Designing a minibinder against TehB

The target is the tellurite resistance protein TehB from Bacillota, possibly just one domain of it. The site lies along an exposed strand edge, with loops and a helix beside it.

Target sequence: MRLYVFSEKYDLIIAHGILQFIKKNDRDKFIKYMKANTKHSGYNVIAVFTDTIELPKDLEKHLIGIFKEEEIKSYYDDWEIEMFESYIFEDEHENGLRHSHAINKIVARKI

Starting binder, 65 residues: MLVRIFKLGWDDKDGEYVLTIYEYDEDKKKEKKLKKEKFKNIDEFFKIIKKHHNKNAKKIILIYQ

Here is the predicted structure of the unmutated complex.
């Protein structure tokens, strides 16, 4: 099945905390897929971990596609960026450990 | 409105991705688990997302669990 035959299907695609677990070449392909399958005036909403603070040791080996600060923004140069936010988030792991993560969040609208 | 939700995880024991697919009905505010798929290659991820396309779902959520 060819991607160019099946484009522009969704009003909204949200990718939350997922892309940093996918190696860089594959996450680049996935972002292209998301952009191609978004309708004109549709949105992509993405939150990713960045390496601006020290990575949690138990997650470091899984964060094979970690983003640089503002790197996610560069994928959307050809869209209208409605919001970009950089912040620290604390979560709790399955064994009760707490982690801090540097987050980039972007809301982009396809023109 | 129907939302298609894909929750991605990693199974260390088998060395595979695990993708759990849900459908959320915004009107009823009810989530239903549809399927669990395992795969090793990210190209299969794209195929699984496409396979579980619902023409009536205008929103897609992809999240790590």
């Amino acid at each position: 099945m060819r991607l160019y035959v099946f484009s522009e299907k969704y009003d909204l695609i949200i990718a939350h905390g997922i892309l940093q677990f996918i190696k860089k070449n594959d996450r680049d392909k996935f972002i292209k897929y998301m952009k191609a399958n978004t309708k004109h005036s549709g949105y992509n909403v993405i939150a990713v971990f960045t390496d601006t603070i020290e990575l949690p040791k138990d997650l470091e080996k899984h964060l094979i596609g970690i983003f640089k600060e503002e790197e996610i923004k560069s994928y959307y140069d050809d869209w209208e960026i409605e919001m970009f936010e950089s912040y620290i988030f604390e979560d709790e792991h399955e064994n009760g450990l707490r982690h801090s993560h540097a987050i980039n969040k972007i809301v982009a609208r396809k023109i | 409105m129907l939302v298609r939700i894909f929750k991605l995880g990693w199974d260390d024991k088998d060395g595979e991705y695990v993708l759990t697919i849900y459908e959320y009905d915004e009107d009823k505010k009810k989530e239903k688990k549809l399927k669990k798929e395992k795969f090793k290659n990210i190209d299969e991820f794209f195929k699984i997302i496409k396979k579980h396309h619902n023409k009536n779902a205008k929103k897609i959520i992809l999240i790590y669990q």

The starting binder pairs its fourth strand with the target's backbone from D11 to H16, extending the sheet, and lays its helix against the target's helix around F30. All structures and binding effects here are computed, so however believable, they remain unmeasured predictions. Each round makes a swap in the reference, the best design so far, and is compared with it.

1. What does I60->P do in the binder's fourth strand? Computed binding goes down. I60 rests against target Y10 and I13 and forms backbone hydrogen bonds with target L12 and I14. With proline, the binder finds no reliable placement. Proline lacks a backbone NH and fits poorly within a strand, so it probably disrupts the pairing. The reference stays.

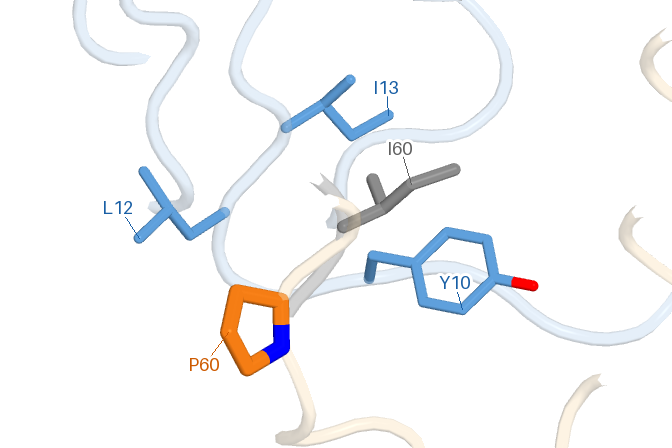
I60->P near target Y10, L12 and I13, with the old side chain in gray, the new one in orange and target residues in blue. The close-ups each come from a single predicted structure, whose polar contacts are dashed; the description keeps to bonds found in a majority of the models.

2. How does L8->E fare in the binder's first strand? It sends computed binding down. The leucine lies against target I18, whereas the glutamate variant has no dependable docked position. A charge beside a hydrophobic side chain likely loses water without gaining a partner. The binder keeps L8.

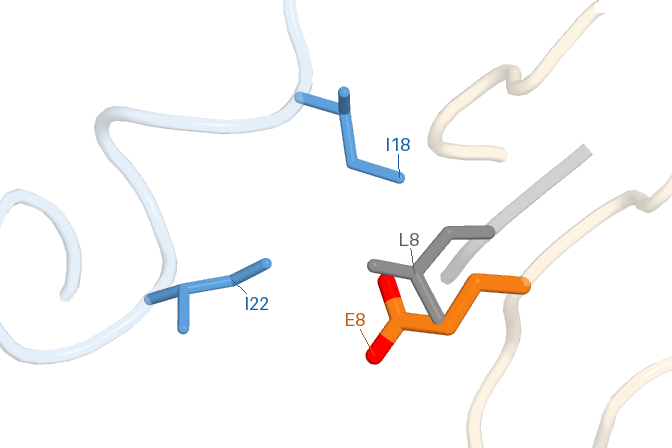
L8->E with target I18 and I22.

3. Does Y64->M, near the binder's end, make a difference? Computed binding holds about steady. The tyrosine touches target I18 and F21 and makes a backbone hydrogen bond with target H16. Methionine retains only the F21 contact, and binder I63 also leaves target H16. These contacts appear dispensable in this design, but nothing is gained, so Y64 remains.

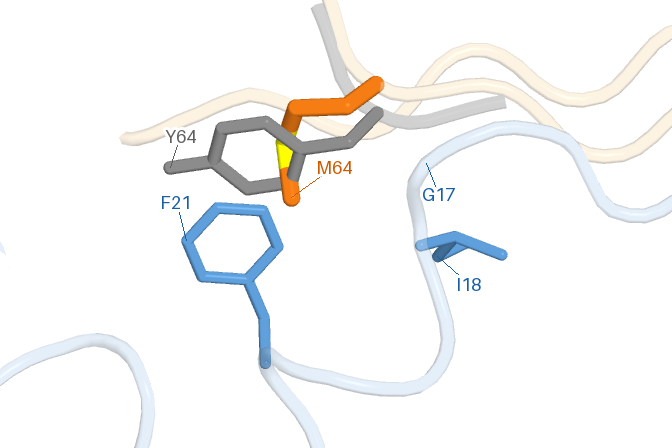
Y64->M beside target G17, I18 and F21.

4. What comes of K50->R in the binder's helix? There is little change in computed binding. The lysine has no lasting contact with the target, and arginine only grazes target F6. The swap preserves the positive charge and finds no substantial partner, so the reference is unchanged.

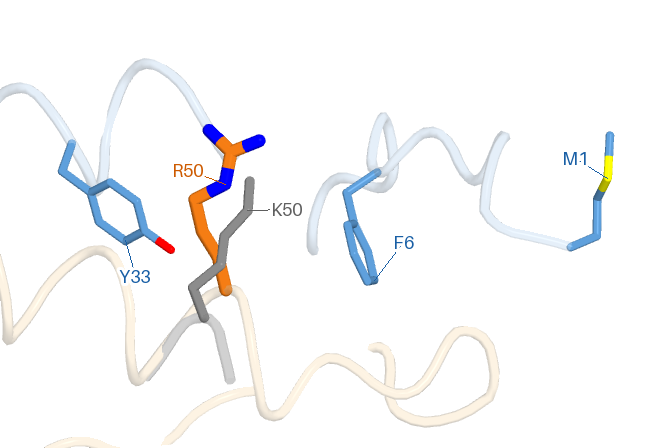
K50->R with target M1, F6 and Y33.

5. And K58->N, in the loop before the binder's fourth strand? Computed binding stays level. K58 makes a backbone hydrogen bond with target D11 but sits near the like charge of target K39. Asparagine keeps the backbone bond, removes that charge and adds its own hydrogen bond and close contact with D11. The tidier chemistry brings no clear benefit, and the swap is not kept.

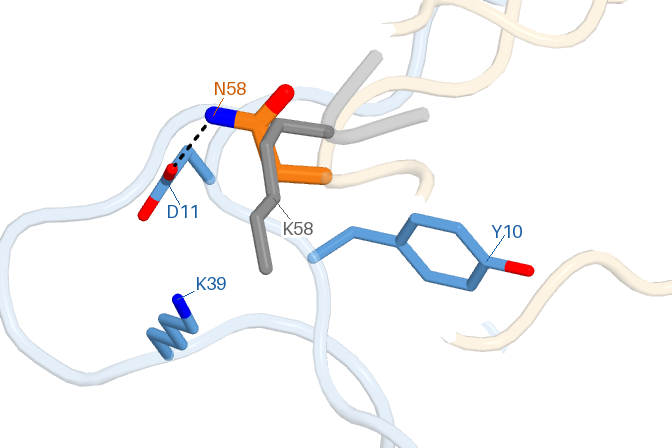
K58->N near target Y10, D11 and K39.

6. What happens with W10->Y in the binder's first strand? It leaves computed binding about where it was. Tryptophan just brushes target H62, while tyrosine settles more fully against it. Either aromatic ring seems acceptable here, and the binder retains W10.

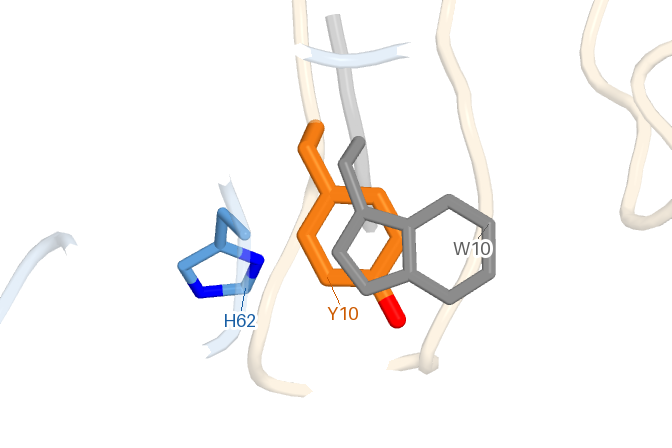
W10->Y beside target H62.

7. Does D12->E matter in a binder loop? Computed binding hardly moves. Neither acidic side chain holds a contact with the target, so the extra length has no evident use. Elsewhere, binder K58 gains a backbone hydrogen bond with target L12, without a noticeable payoff. The reference stands.

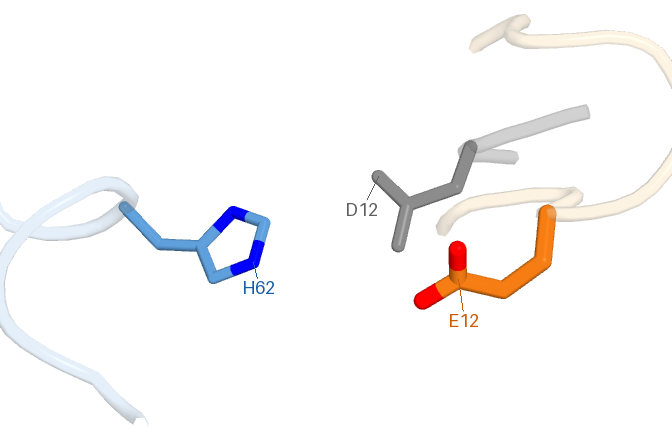
D12->E with target H62.

8. What follows from I42->Q in the binder's helix? Computed binding goes up. Isoleucine lies against target D26, a hydrophobic group beside a charged one. Glutamine instead hydrogen bonds to the backbone of target F21 and H62 and touches target I64, while binder K50 comes to rest on target Y33. An amide that can reach exposed backbone seems the better match. This design becomes the reference.

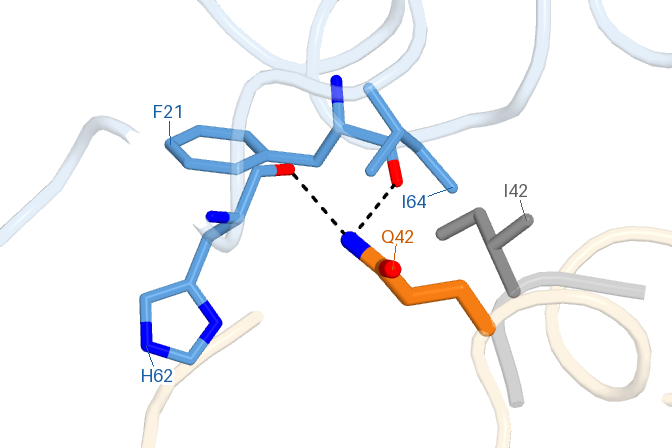
I42->Q with target F21, H62 and I64, the old binder laid onto the new pose.

9. How does the binder take H53->Y, in the loop after its helix? Computed binding goes down sharply. In the current reference, histidine hydrogen bonds to target K9 and leans on it. With tyrosine, the arrangement of the complex becomes uncertain. The larger, rigid ring may be unable to place its hydroxyl usefully in this space. The swap is dropped.

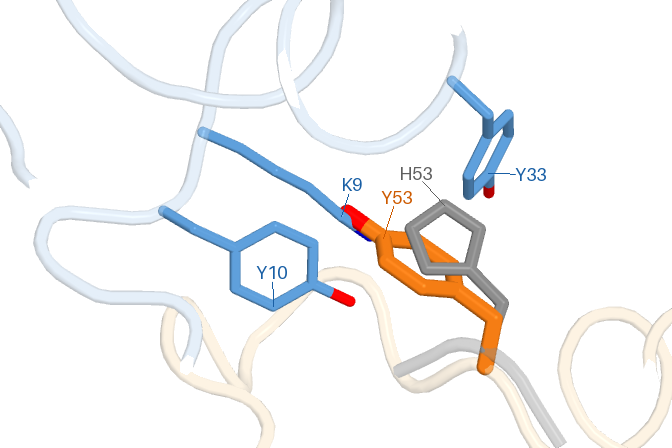
H53->Y near target K9, Y10 and Y33, the variant laid onto the earlier design's pose.

10. What about K59->V, at the start of the binder's fourth strand? The swap takes computed binding far down. K59 lies against target L12, and the valine variant cannot be placed with confidence. Valine generally suits strands, but lysine's long hydrocarbon stem may cover L12 in a way a short, branched side chain cannot. K59 stays.

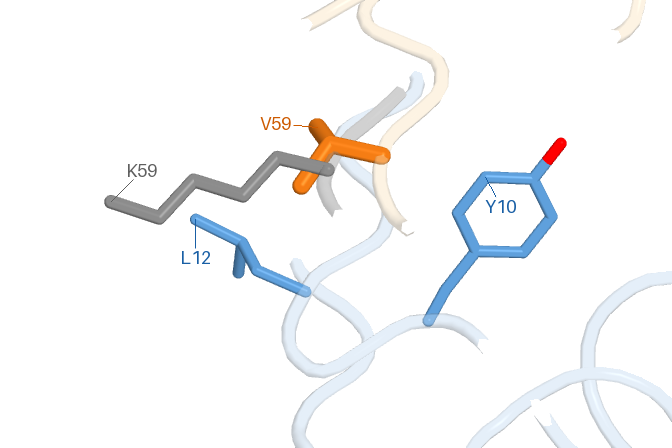
K59->V with target Y10 and L12, the variant laid onto the earlier design's pose.

11. Where does F46->I in the binder's helix lead? Up goes computed binding. Phenylalanine contacts target F30 and Y33. Isoleucine keeps F30 and trades Y33 for target I22, and binder Y64 gains a contact with target G17. The smaller hydrophobic side chain may let the helix seat more comfortably. The swap joins Q42 in the new reference.

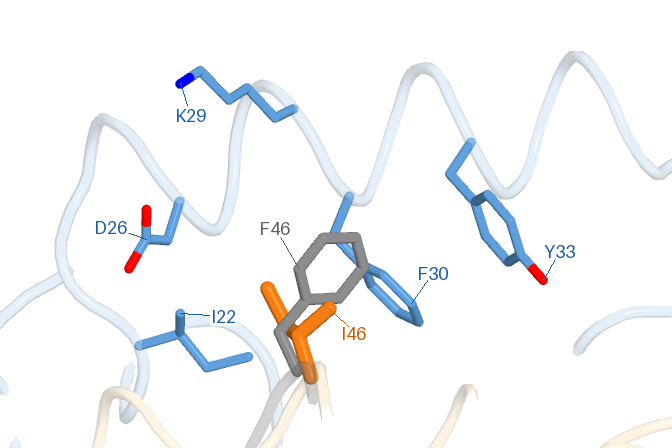
F46->I among target I22, D26, K29, F30 and Y33.

12. What is the effect of L62->N in the binder's fourth strand? Computed binding goes down steeply. L62 pairs through its backbone with target I14 and H16, and its side chain nestles against target A15, I18 and F30. Asparagine leaves no trustworthy model of the complex. A polar amide probably cannot replace leucine's close fit in this hydrophobic hollow, and the reference holds.

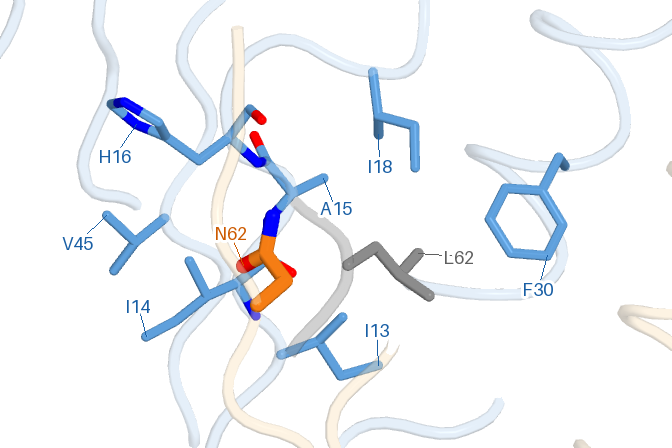
L62->N with target I13, I14, A15, H16, I18, F30 and V45, the variant laid onto the earlier design's pose.

13. What does Y64->F do at the end of that strand? Computed binding goes a long way down. Phenylalanine preserves the backbone bond with target H16 and the contact with target F21, losing only the touch on target G17. That hardly explains so large a fall. Nor is the missing hydroxyl a sufficient answer, since methionine also lacks it and was tolerated in an earlier reference. Y64 is retained.

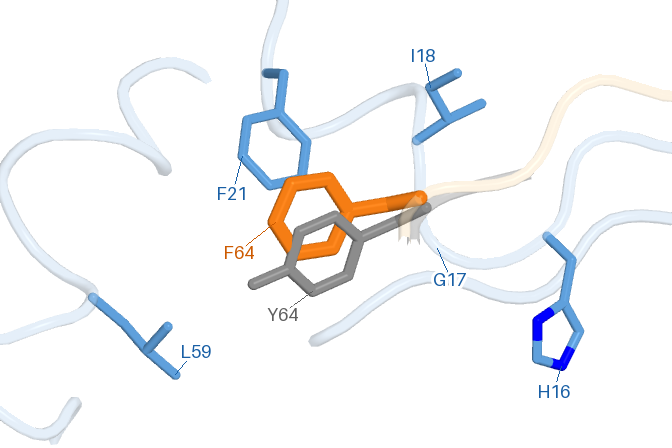
Y64->F near target H16, G17, I18, F21 and L59.

14. How does K58->V play out in the binder's loop? Here computed binding goes down. The backbone bond with target D11 survives and the like-charge encounter with target K39 disappears, so the contacts do not account for the loss. Given that asparagine was tolerated, this loop may prefer a polar residue or one without branching next to the backbone. The lysine stays.

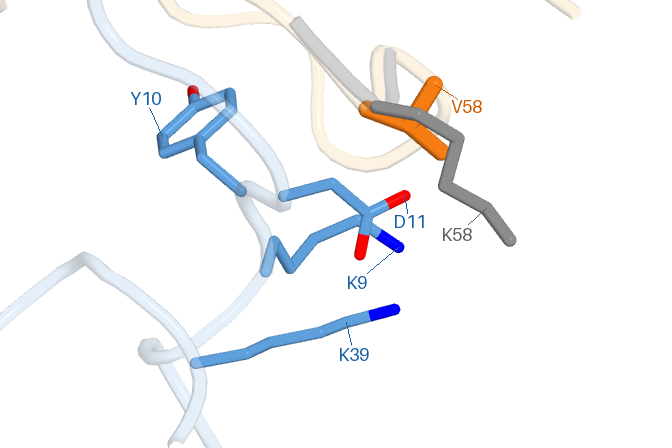
K58->V with target K9, Y10, D11 and K39.

15. What results from H53->R in the same binder loop? The swap moves computed binding up. Histidine offers a hydrogen bond to target K9. Arginine gives that up, lies along target E8 and Y10, and hydrogen bonds to the backbone of E8 and to target Y10, Y33 and N37. Its flexible stem and donor-rich tip plausibly reach partners that neither histidine nor tyrosine can. R53 is carried into the reference.

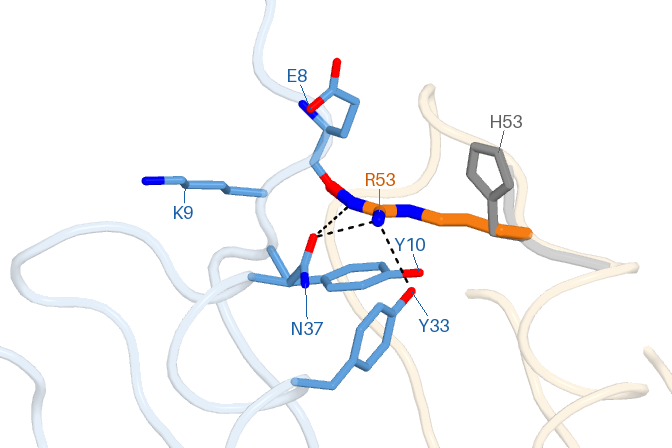
H53->R among target E8, K9, Y10, Y33 and N37.

16. Does I63->E in the binder's fourth strand change things? Computed binding is much the same. Isoleucine rests on target H16, while glutamate only skims H16 and target I18. Strand side chains alternate sides, so this one points away from the hollow that binder L62 fills, which may be why a charge is tolerated. The reference keeps I63.

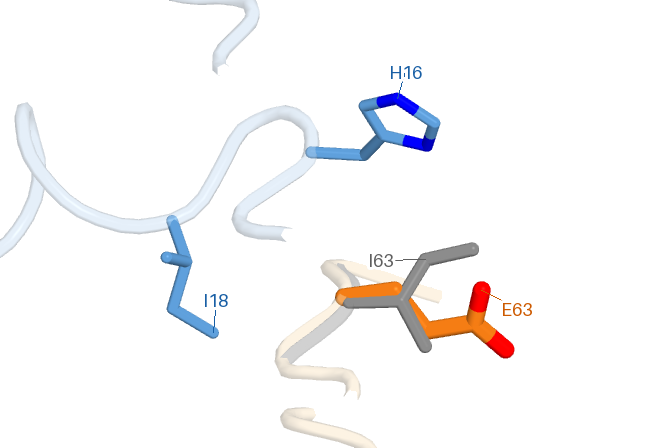
I63->E beside target H16 and I18.

17. And what of L62->M next door? Computed binding goes down heavily. Leucine's contacts with target A15, I18 and F30 and its backbone pairing give way to a complex with no settled geometry. Methionine is hydrophobic too, so together with the asparagine result, this suggests that the hollow needs leucine's branched shape as well as its nonpolar character. L62 remains.

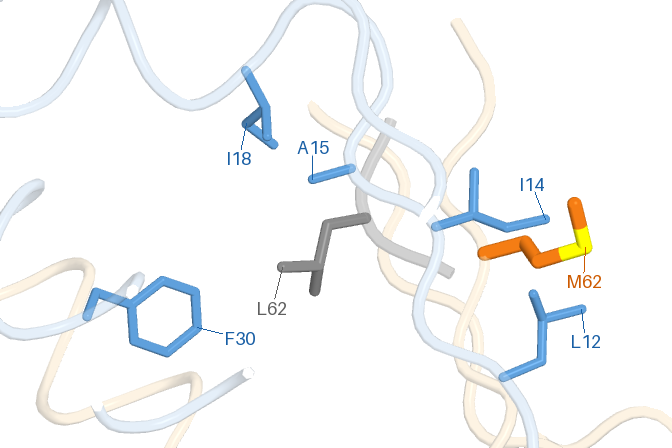
L62->M with target L12, I14, A15, I18 and F30, the variant laid onto the earlier design's pose.

18. What does I60->L bring to the binder's fourth strand? Computed binding goes up. Like isoleucine, leucine touches target Y10 and I13 and pairs with the backbone of target L12 and I14, while binder I63 loses its contact with target H16. The contacts do not explain the gain, though moving the branch outward may ease the fit and, unlike proline, leaves the backbone intact. This becomes the reference.

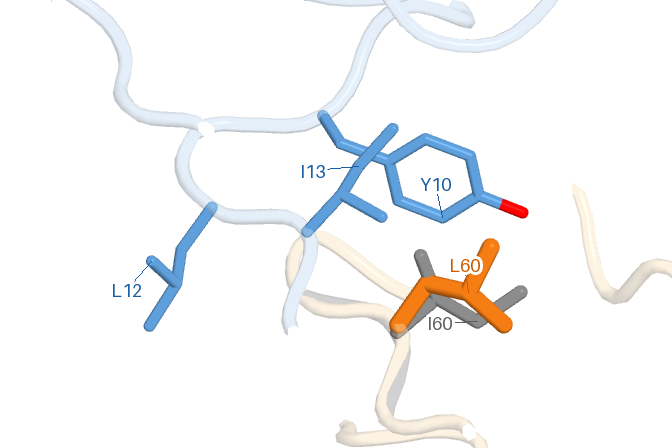
I60->L near target Y10, L12 and I13.

The best design carries I42->Q/F46->I/H53->R/I60->L. Its computed binding is far above that of the start, and its interface is predicted with confidence.

Final binder: MLVRIFKLGWDDKDGEYVLTIYEYDEDKKKEKKLKKEKFKNQDEFIKIIKKHRNKNAKKLILIYQ

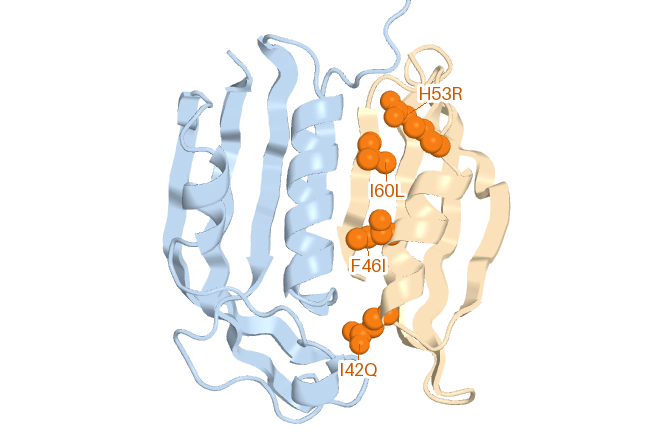
The final complex, with the target in pale blue, the binder in pale orange and side chains that differ from the start as orange spheres.

The predictions favor a binder that continues the target's sheet from D11 to H16 and covers the hydrophobic surface beside it. Binder positions 60 and 62 carry the central pairing, and both do best with leucine, the former against target Y10 and I13, the latter against target A15, I18 and F30. Around them, the models favor a hydrophobic binder residue 8 on target I18, isoleucine at 46 against target I22 and F30, and lysine's long stem at 59 over target L12.

At the rim, they favor long polar side chains that reach hydrogen-bond partners: binder Q42 for the backbone of target F21 and H62, and binder R53 for target E8, Y10 and N37. Binder positions 10, 12, 50 and 63 tolerate the swaps tried, and 58 accepts lysine or asparagine. Tyrosine is the safest choice at binder 64, for reasons that remain unclear.

For predicted binding, the things to avoid in the binder are proline in the pairing strand, a negative charge at 8, tyrosine at 53, valine at 58 or 59, asparagine or methionine at 62, and phenylalanine at 64.